# Designing a minibinder against an ArsR-type helix-turn-helix protein

A phenylalanine sits amid the largely hydrophobic, helical site on this target, an HTH arsR-type domain-containing protein from Bacillota. The binder is a helical miniprotein of 86 residues. All structures and outcomes here are model predictions, and none is an experimental measurement.

Target sequence: MDNKPNKEQIIDIFRQCIPFFNVLADENRQNIIMLLAEEEEGLNVNKITEGISLSRPAISHHLKILKQAGFVGIKKVGTENFYFLTLKSPIEKIKLLMSFIEGTCHFR

Starting binder: DLLRELASFLTDPTIRGGFILLVLAAYASSRRGARILREARRGASSLEERARRVLERAEREGSDERDVRFLRTGFEIFRAAEALRQ

That phenylalanine is the target's Phe21, which the binder's Leu10, Ile15, Phe19 and Leu22 touch at the outset. Each step mutates the incumbent, the best binder so far, and is compared with it.

## Step 1: L3F+R31M

L3F+R31M ranks lower than the starting design. In binder helix 1, Phe3 keeps leucine's contact with target Phe107 and adds Ile101 and Cys105. Met31 packs against target Glu40, which arginine only grazed. The added packing does not explain the decline.

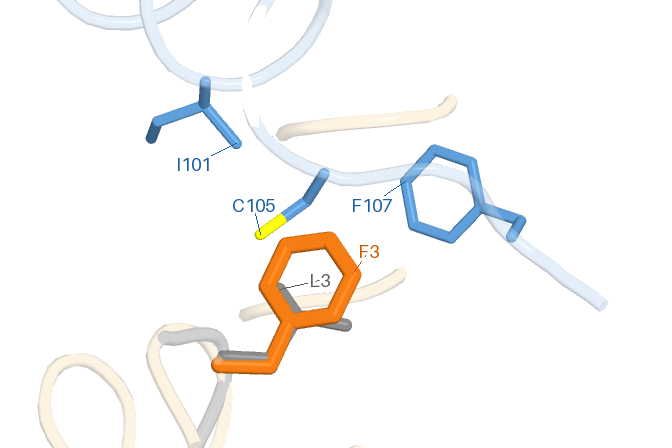
L3F beside target Ile101, Cys105 and Phe107, with the old side chain gray, the new one orange and target residues blue. In every panel, a dashed line is a polar contact in that particular model; the discussion ignores those that don't recur across predictions.

## Step 2: T14A+A25L

T14A+A25L is predicted to be beneficial and becomes the incumbent. Binder position 14 only brushes target Ala25 with either side chain. In helix 2, Leu25 packs on target Ile33 and Leu87, where alanine made only glancing contacts. Filling this hydrophobic space is the likelier cause, though neither mutation is tested alone.

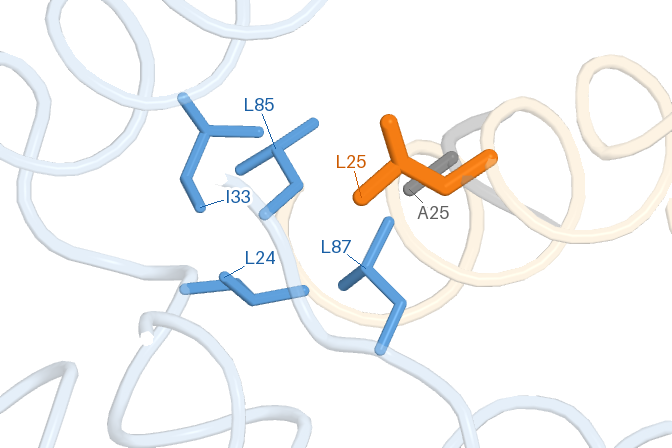
A25L with target Leu24, Ile33, Leu85 and Leu87.

## Step 3: F9R+L21W+S29Q+F70M

F9R+L21W+S29Q+F70M comes out ahead in the prediction, and all four mutations are carried forward. In helix 2, Trp21 retains leucine's packing on target Leu24 and Gln30, adds Met34 and hydrogen-bonds to Gln30. An indole suits such a mixed surface, being both a broad ring and a donor. Gln29 trades serine's hydrogen bond to target Lys95 for packing on Ile91.

The other two mutations give up contacts. Met70 keeps target Met98 and a backbone hydrogen bond to Glu102, but leaves Ile94 and Lys95. Arg9 holds only target Phe14 from phenylalanine's wider patch and lies near the like-charged Arg15. The credit belongs to the set.

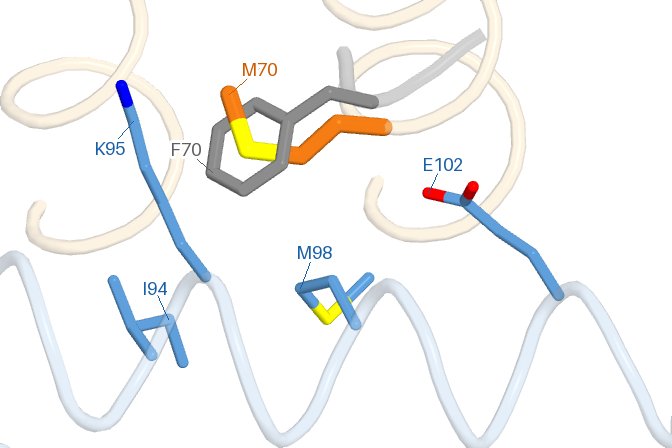
F70M with target Ile94, Lys95, Met98 and Glu102.

## Step 4: D1N+A26G

D1N+A26G is predicted to be neutral, so the incumbent stays. The binder's N-terminus loses a faint contact with target Lys7. Without alanine's methyl group, Gly26 hardly reaches target Ile91 and Lys95, which suggests that this packing is dispensable.

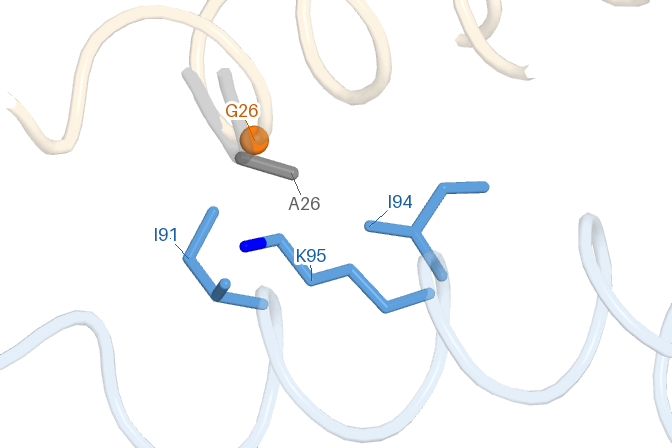
A26G with target Ile91, Ile94 and Lys95.

## Step 5: R9L+F19L+L22I+Q29R

R9L+F19L+L22I+Q29R gives a poorer predicted binder. In helix 2, the smaller Leu19 keeps target Phe21 but loses Ile94 and Met98, while β-branched Ile22 exchanges target Phe20 and Pro90 for Phe71. Leu9 removes the like-charge pairing with target Arg15, and Arg29 shifts from target Ile91 to Leu87. Looser central packing may be responsible.

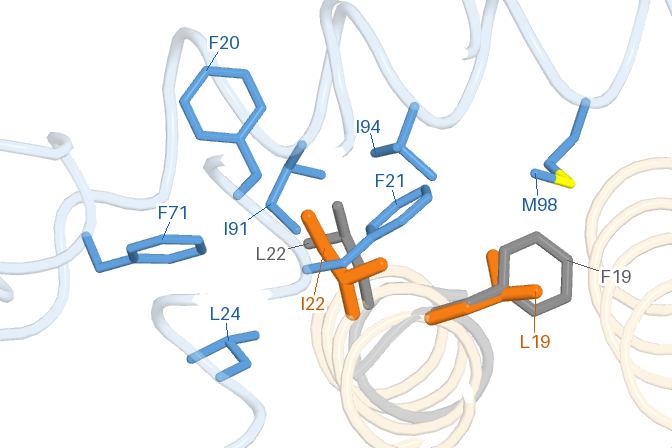
L22I and F19L with target Phe20, Phe21, Leu24, Phe71, Ile94 and Met98.

## Step 6: L22W+R38K+M70W

L22W+R38K+M70W ranks far lower. Trp22 keeps leucine's partners, adds target Cys17 and Phe71, and hydrogen-bonds to the backbone of Pro90. Trp70 gains target Lys95 but loses the backbone bond to Glu102, and Lys38 loses a faint touch on target Glu38. Binder Phe19 and Leu25 also shed contacts, so the bulky rings may disturb their neighbors' fit.

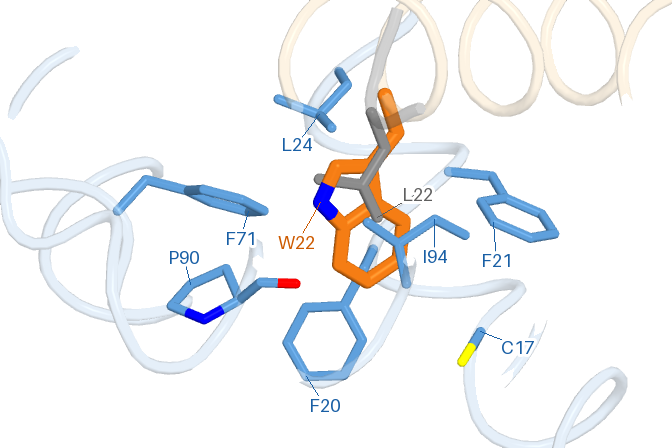
L22W with target Cys17, Phe20, Phe21, Leu24, Phe71, Pro90 and Ile94.

## Step 7: R9L+T73Y

R9L+T73Y is level by the score and is not kept. Leu9 again packs on target Phe14 without a charge to oppose Arg15. In helix 5, Tyr73 gives up threonine's packing on target Met98 and Ile101 to reach Cys105, hydrogen-bonding to its backbone. Gains and losses may cancel.

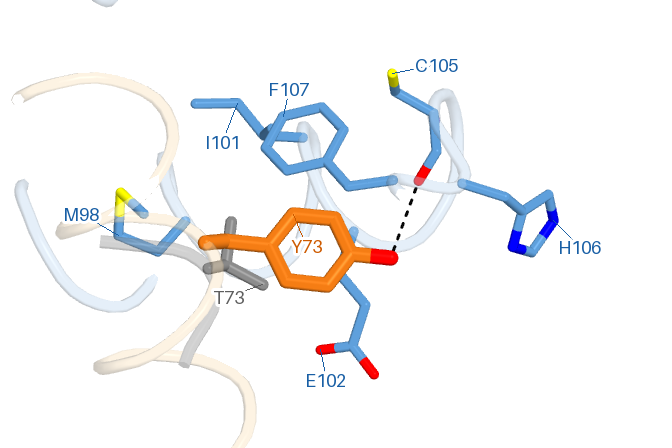
T73Y with target Met98, Ile101, Glu102, Cys105 and Phe107.

## Step 8: L6I+Q29S+V68I+M70F

L6I+Q29S+V68I+M70F is predicted to be deleterious. Ile6 matches leucine's contacts with target Phe14 and Ile101, and binder position 68 stays off the interface. The reversions are likelier causes: Ser29 is too short to pack well on target Ile91, and Phe70 regains target Ile94 and Lys95 but lacks the backbone bond to Glu102.

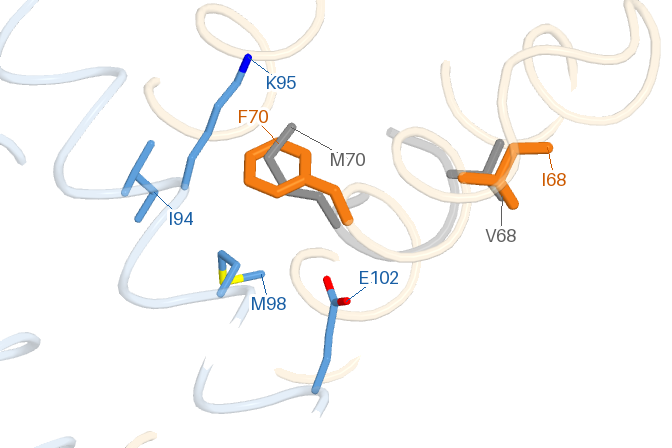
M70F and V68I with target Ile94, Lys95, Met98 and Glu102.

## Step 9: E5L+L6F+F19Y+L22Y

E5L+L6F+F19Y+L22Y comes out behind in the prediction. In helix 1, Leu5 loses target Lys7, while Phe6 adds target Ile10 and Ile11. Tyr19 keeps only target Phe21, and Tyr22 adds a hydrogen bond to the target's Pro90 backbone. Binder Trp21 loses its bond to target Gln30. Burying hydroxyl groups in this oily region may cost more than it returns.

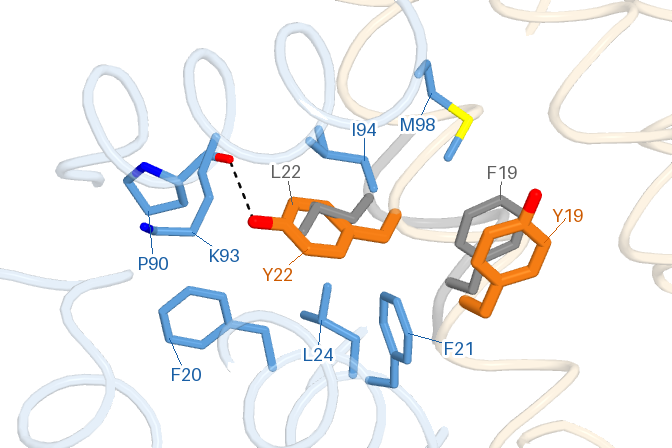
L22Y and F19Y with target Phe20, Phe21, Leu24, Pro90, Ile94 and Met98.

## Step 10: L6I+I15L+A34L

L6I+I15L+A34L is superior by the score and takes over as the incumbent. In helix 3, Leu34 packs on target Ala37, which alanine did not reach. Ile6 keeps target Phe14 and swaps Ile101 for Ile11, while Leu15 sits more loosely against target Phe21 and Asn22 than isoleucine did. The new hydrophobic contact at position 34 plausibly helps, but it is not isolated.

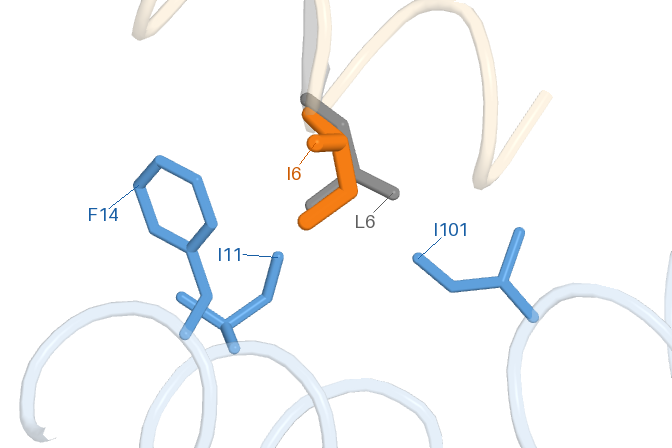
L6I with target Ile11, Phe14 and Ile101.

## Step 11: L10Y+G18V+F19P+R69K

L10Y+G18V+F19P+R69K ranks much lower, and the model cannot place the binder reliably. In the incumbent, Leu10 and Phe19 pack on target Phe21, Gly18 skims it, and Arg69 only brushes target Glu102. Proline removes an aromatic ring and probably distorts helix 2, and valine may crowd the target, but there are no new contacts to check.

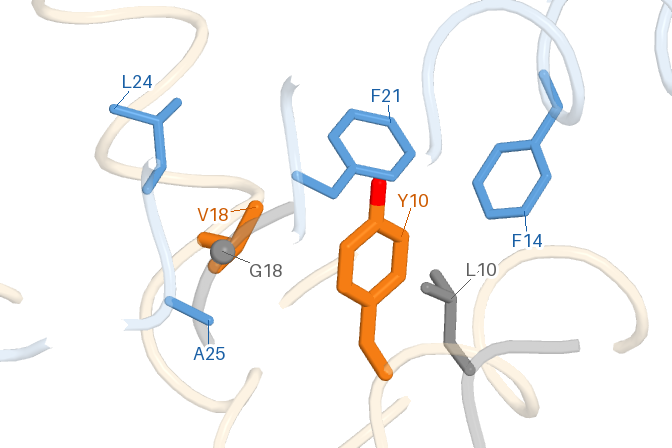
L10Y and G18V with target Phe14, Phe21, Leu24 and Ala25.

## Step 12: W21L+M70F

W21L+M70F is inferior by the score. Leu21 still packs on target Leu24, Gln30 and Met34 but cannot hydrogen-bond to Gln30. Phe70 again gains target Ile94 and Lys95 while losing the backbone bond to Glu102. The result favors Trp21 and Met70 as a pair, without separating them.

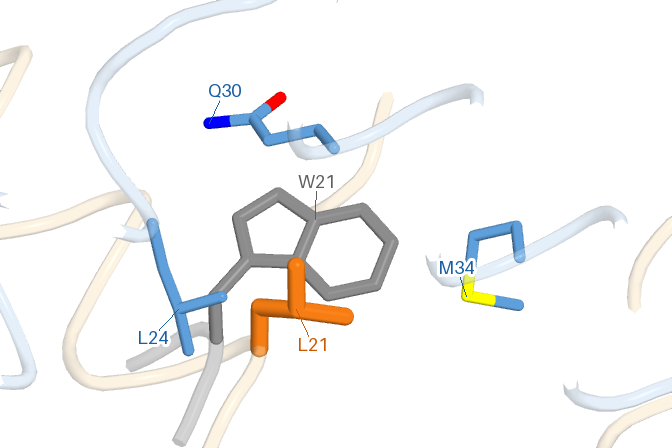
W21L with target Leu24, Gln30 and Met34.

## Step 13: E5Q+R9D+G18W

E5Q+R9D+G18W is predicted to be strongly deleterious. Gln5 forfeits glutamate's salt bridge with target Lys7, while Asp9 replaces repulsion from target Arg15 with a salt bridge. Trp18 presses on target Phe21, Leu24, Ala25 and Gln30, where glycine hardly made contact. The large ring may act as a wedge where helix 2 needs to lie close.

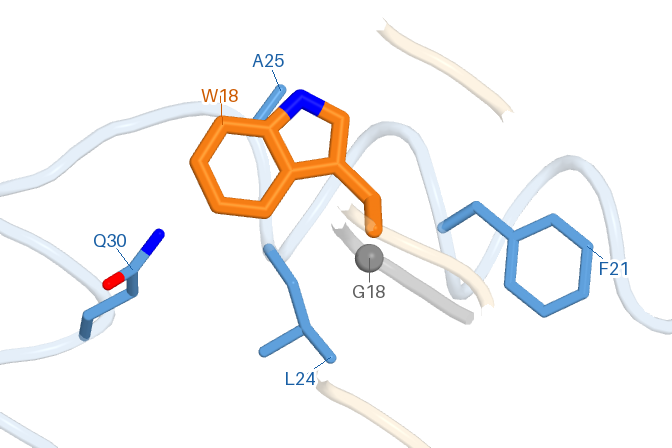
G18W with target Phe21, Leu24, Ala25 and Gln30.

## Step 14: L10Y+F19M+L34A+I77F

L10Y+F19M+L34A+I77F falls far behind in the prediction. Loop residue Tyr10 exchanges target Phe21 for Ile18, Met19 loses target Ile94, and Ala34 no longer reaches target Ala37. In helix 5, Phe77 leaves target Ile101 for Phe14 and Phe107. Several hydrophobic contacts change together, and the loss may be cumulative.

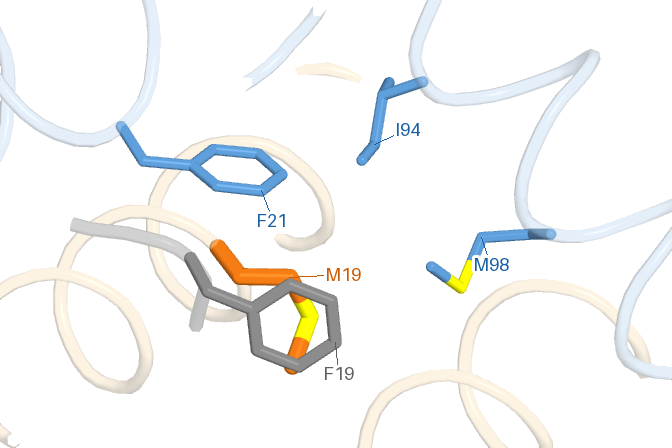
F19M with target Phe21, Ile94 and Met98.

## Step 15: L2F+L3E+L25M+R38N

L2F+L3E+L25M+R38N yields a poorer predicted binder. Phe2 trades target Thr104 for Lys7, and Met25 extends leucine's packing to target Phe71 and Leu87. Glu3 puts a charge near hydrophobic surface and loses target Cys105, while Asn38 reduces arginine's salt bridge with target Glu38 to a hydrogen bond. Either polar change could outweigh the added packing.

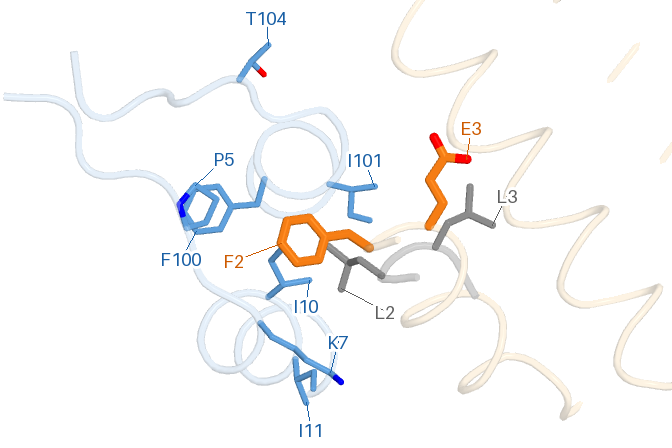
L2F and L3E with target Lys7, Ile10, Ile101 and Thr104.

## Step 16: Q29S+L37V+L47P+S63M

Q29S+L37V+L47P+S63M ranks lower. The shorter Ser29 and Val37 largely withdraw from target Ile91 and Met34, respectively. Binder positions 47 and 63 make no stable target contact before or after, although proline could strain helix 4. Both the lost packing and the fold are possible causes.

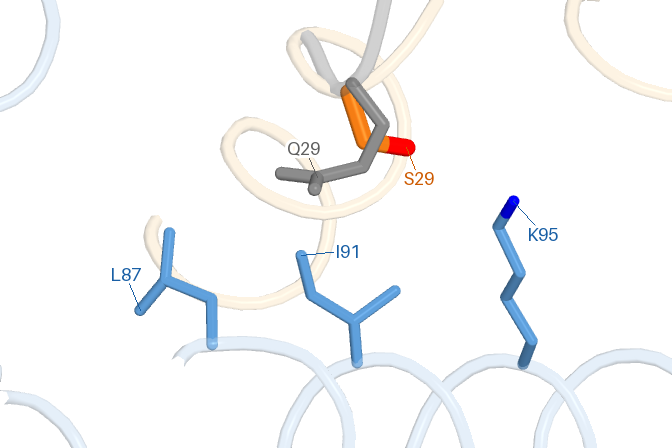
Q29S with target Leu87, Ile91 and Lys95.

## Step 17: L2I+L15H

L2I+L15H ties in the prediction, leaving the incumbent in place. Ile2 keeps target Ile10 and gains Lys7 but loses Ile101 and Thr104. His15 packs on target Ile18 and Phe21 and hydrogen-bonds to Asn22, all of which leucine only grazed. That gain may offset the losses along helix 1.

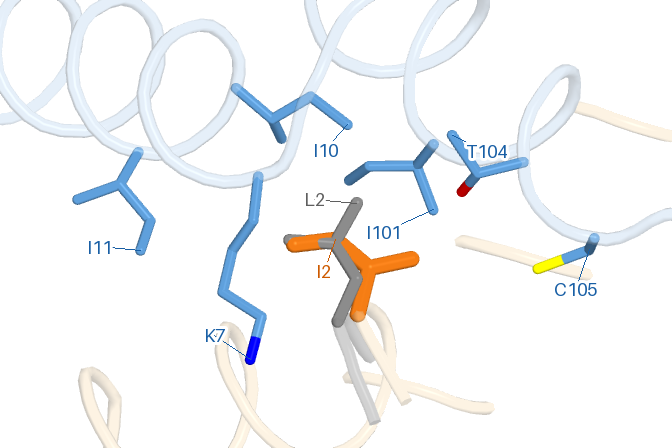
L2I with target Lys7, Ile10, Ile11, Ile101, Thr104 and Cys105.

## Step 18: G18F+L22F

G18F+L22F is a much poorer predicted binder. Phe18 packs on target Phe21 and Met98, but Phe22 has no lasting contact with the pocket that leucine filled. Binder Trp21 and Leu25 both lose target Leu24, suggesting that the added bulk displaces helix 2.

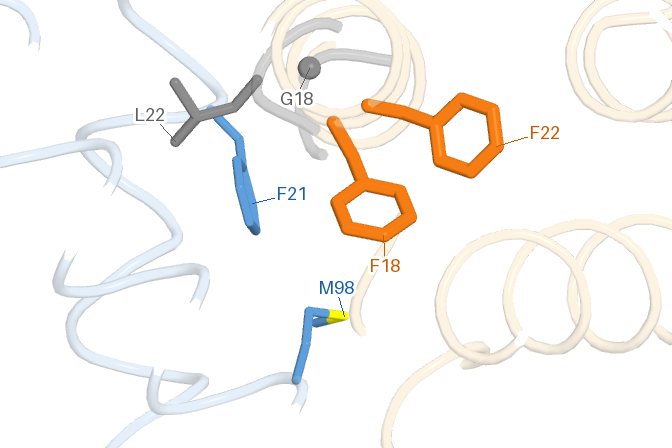
L22F and G18F with target Phe21 and Met98, the old binder overlaid on the new pose.

## The final design

The best design comes from step 10 and carries the mutations of steps 2, 3 and 10. It ranks far higher than the start, and its predicted interface is confident.

Final binder: DLLREIASRLTDPALRGGFIWLVLLAYAQSRRGLRILREARRGASSLEERARRVLERAEREGSDERDVRMLRTGFEIFRAAEALRQ

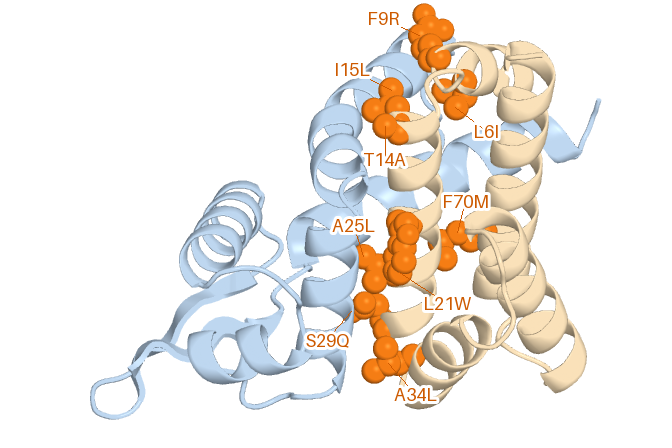
The final complex, with the target pale blue, the binder pale orange and side chains that differ from the start as orange spheres.

## What this target wants

The predictions favor a closely fitted, hydrophobic helix 2, although multiple mutations per step make each preference an inference. Binder Gly18 leaves room for close approach, Phe19 spans target Phe21, Ile94 and Met98, and Leu22 fills the pocket of target Phe20, Phe21, Leu24, Pro90 and Ile94. Binder Trp21 combines packing with a hydrogen bond to target Gln30, and Leu25 covers target Leu24 and Ile33.

Around this core, the favored binder has aliphatic residues at 6 and 10 against target Phe14, and at 34 and 37 against target Ala37 and Met34. Its Gln29 reaches target Ile91, Met70 lies on target Met98, and Glu5 and Arg38 form salt bridges with target Lys7 and Glu38. Binder positions 2, 9, 15, 26 and 73 appear more tolerant.

The predictions argue against any side chain tried at binder position 18, aromatics at 22, tyrosine at 10, replacing Phe19 and proline within helices. Extra contacts alone do not make a better predicted binder, especially when added bulk appears to unseat helix 2.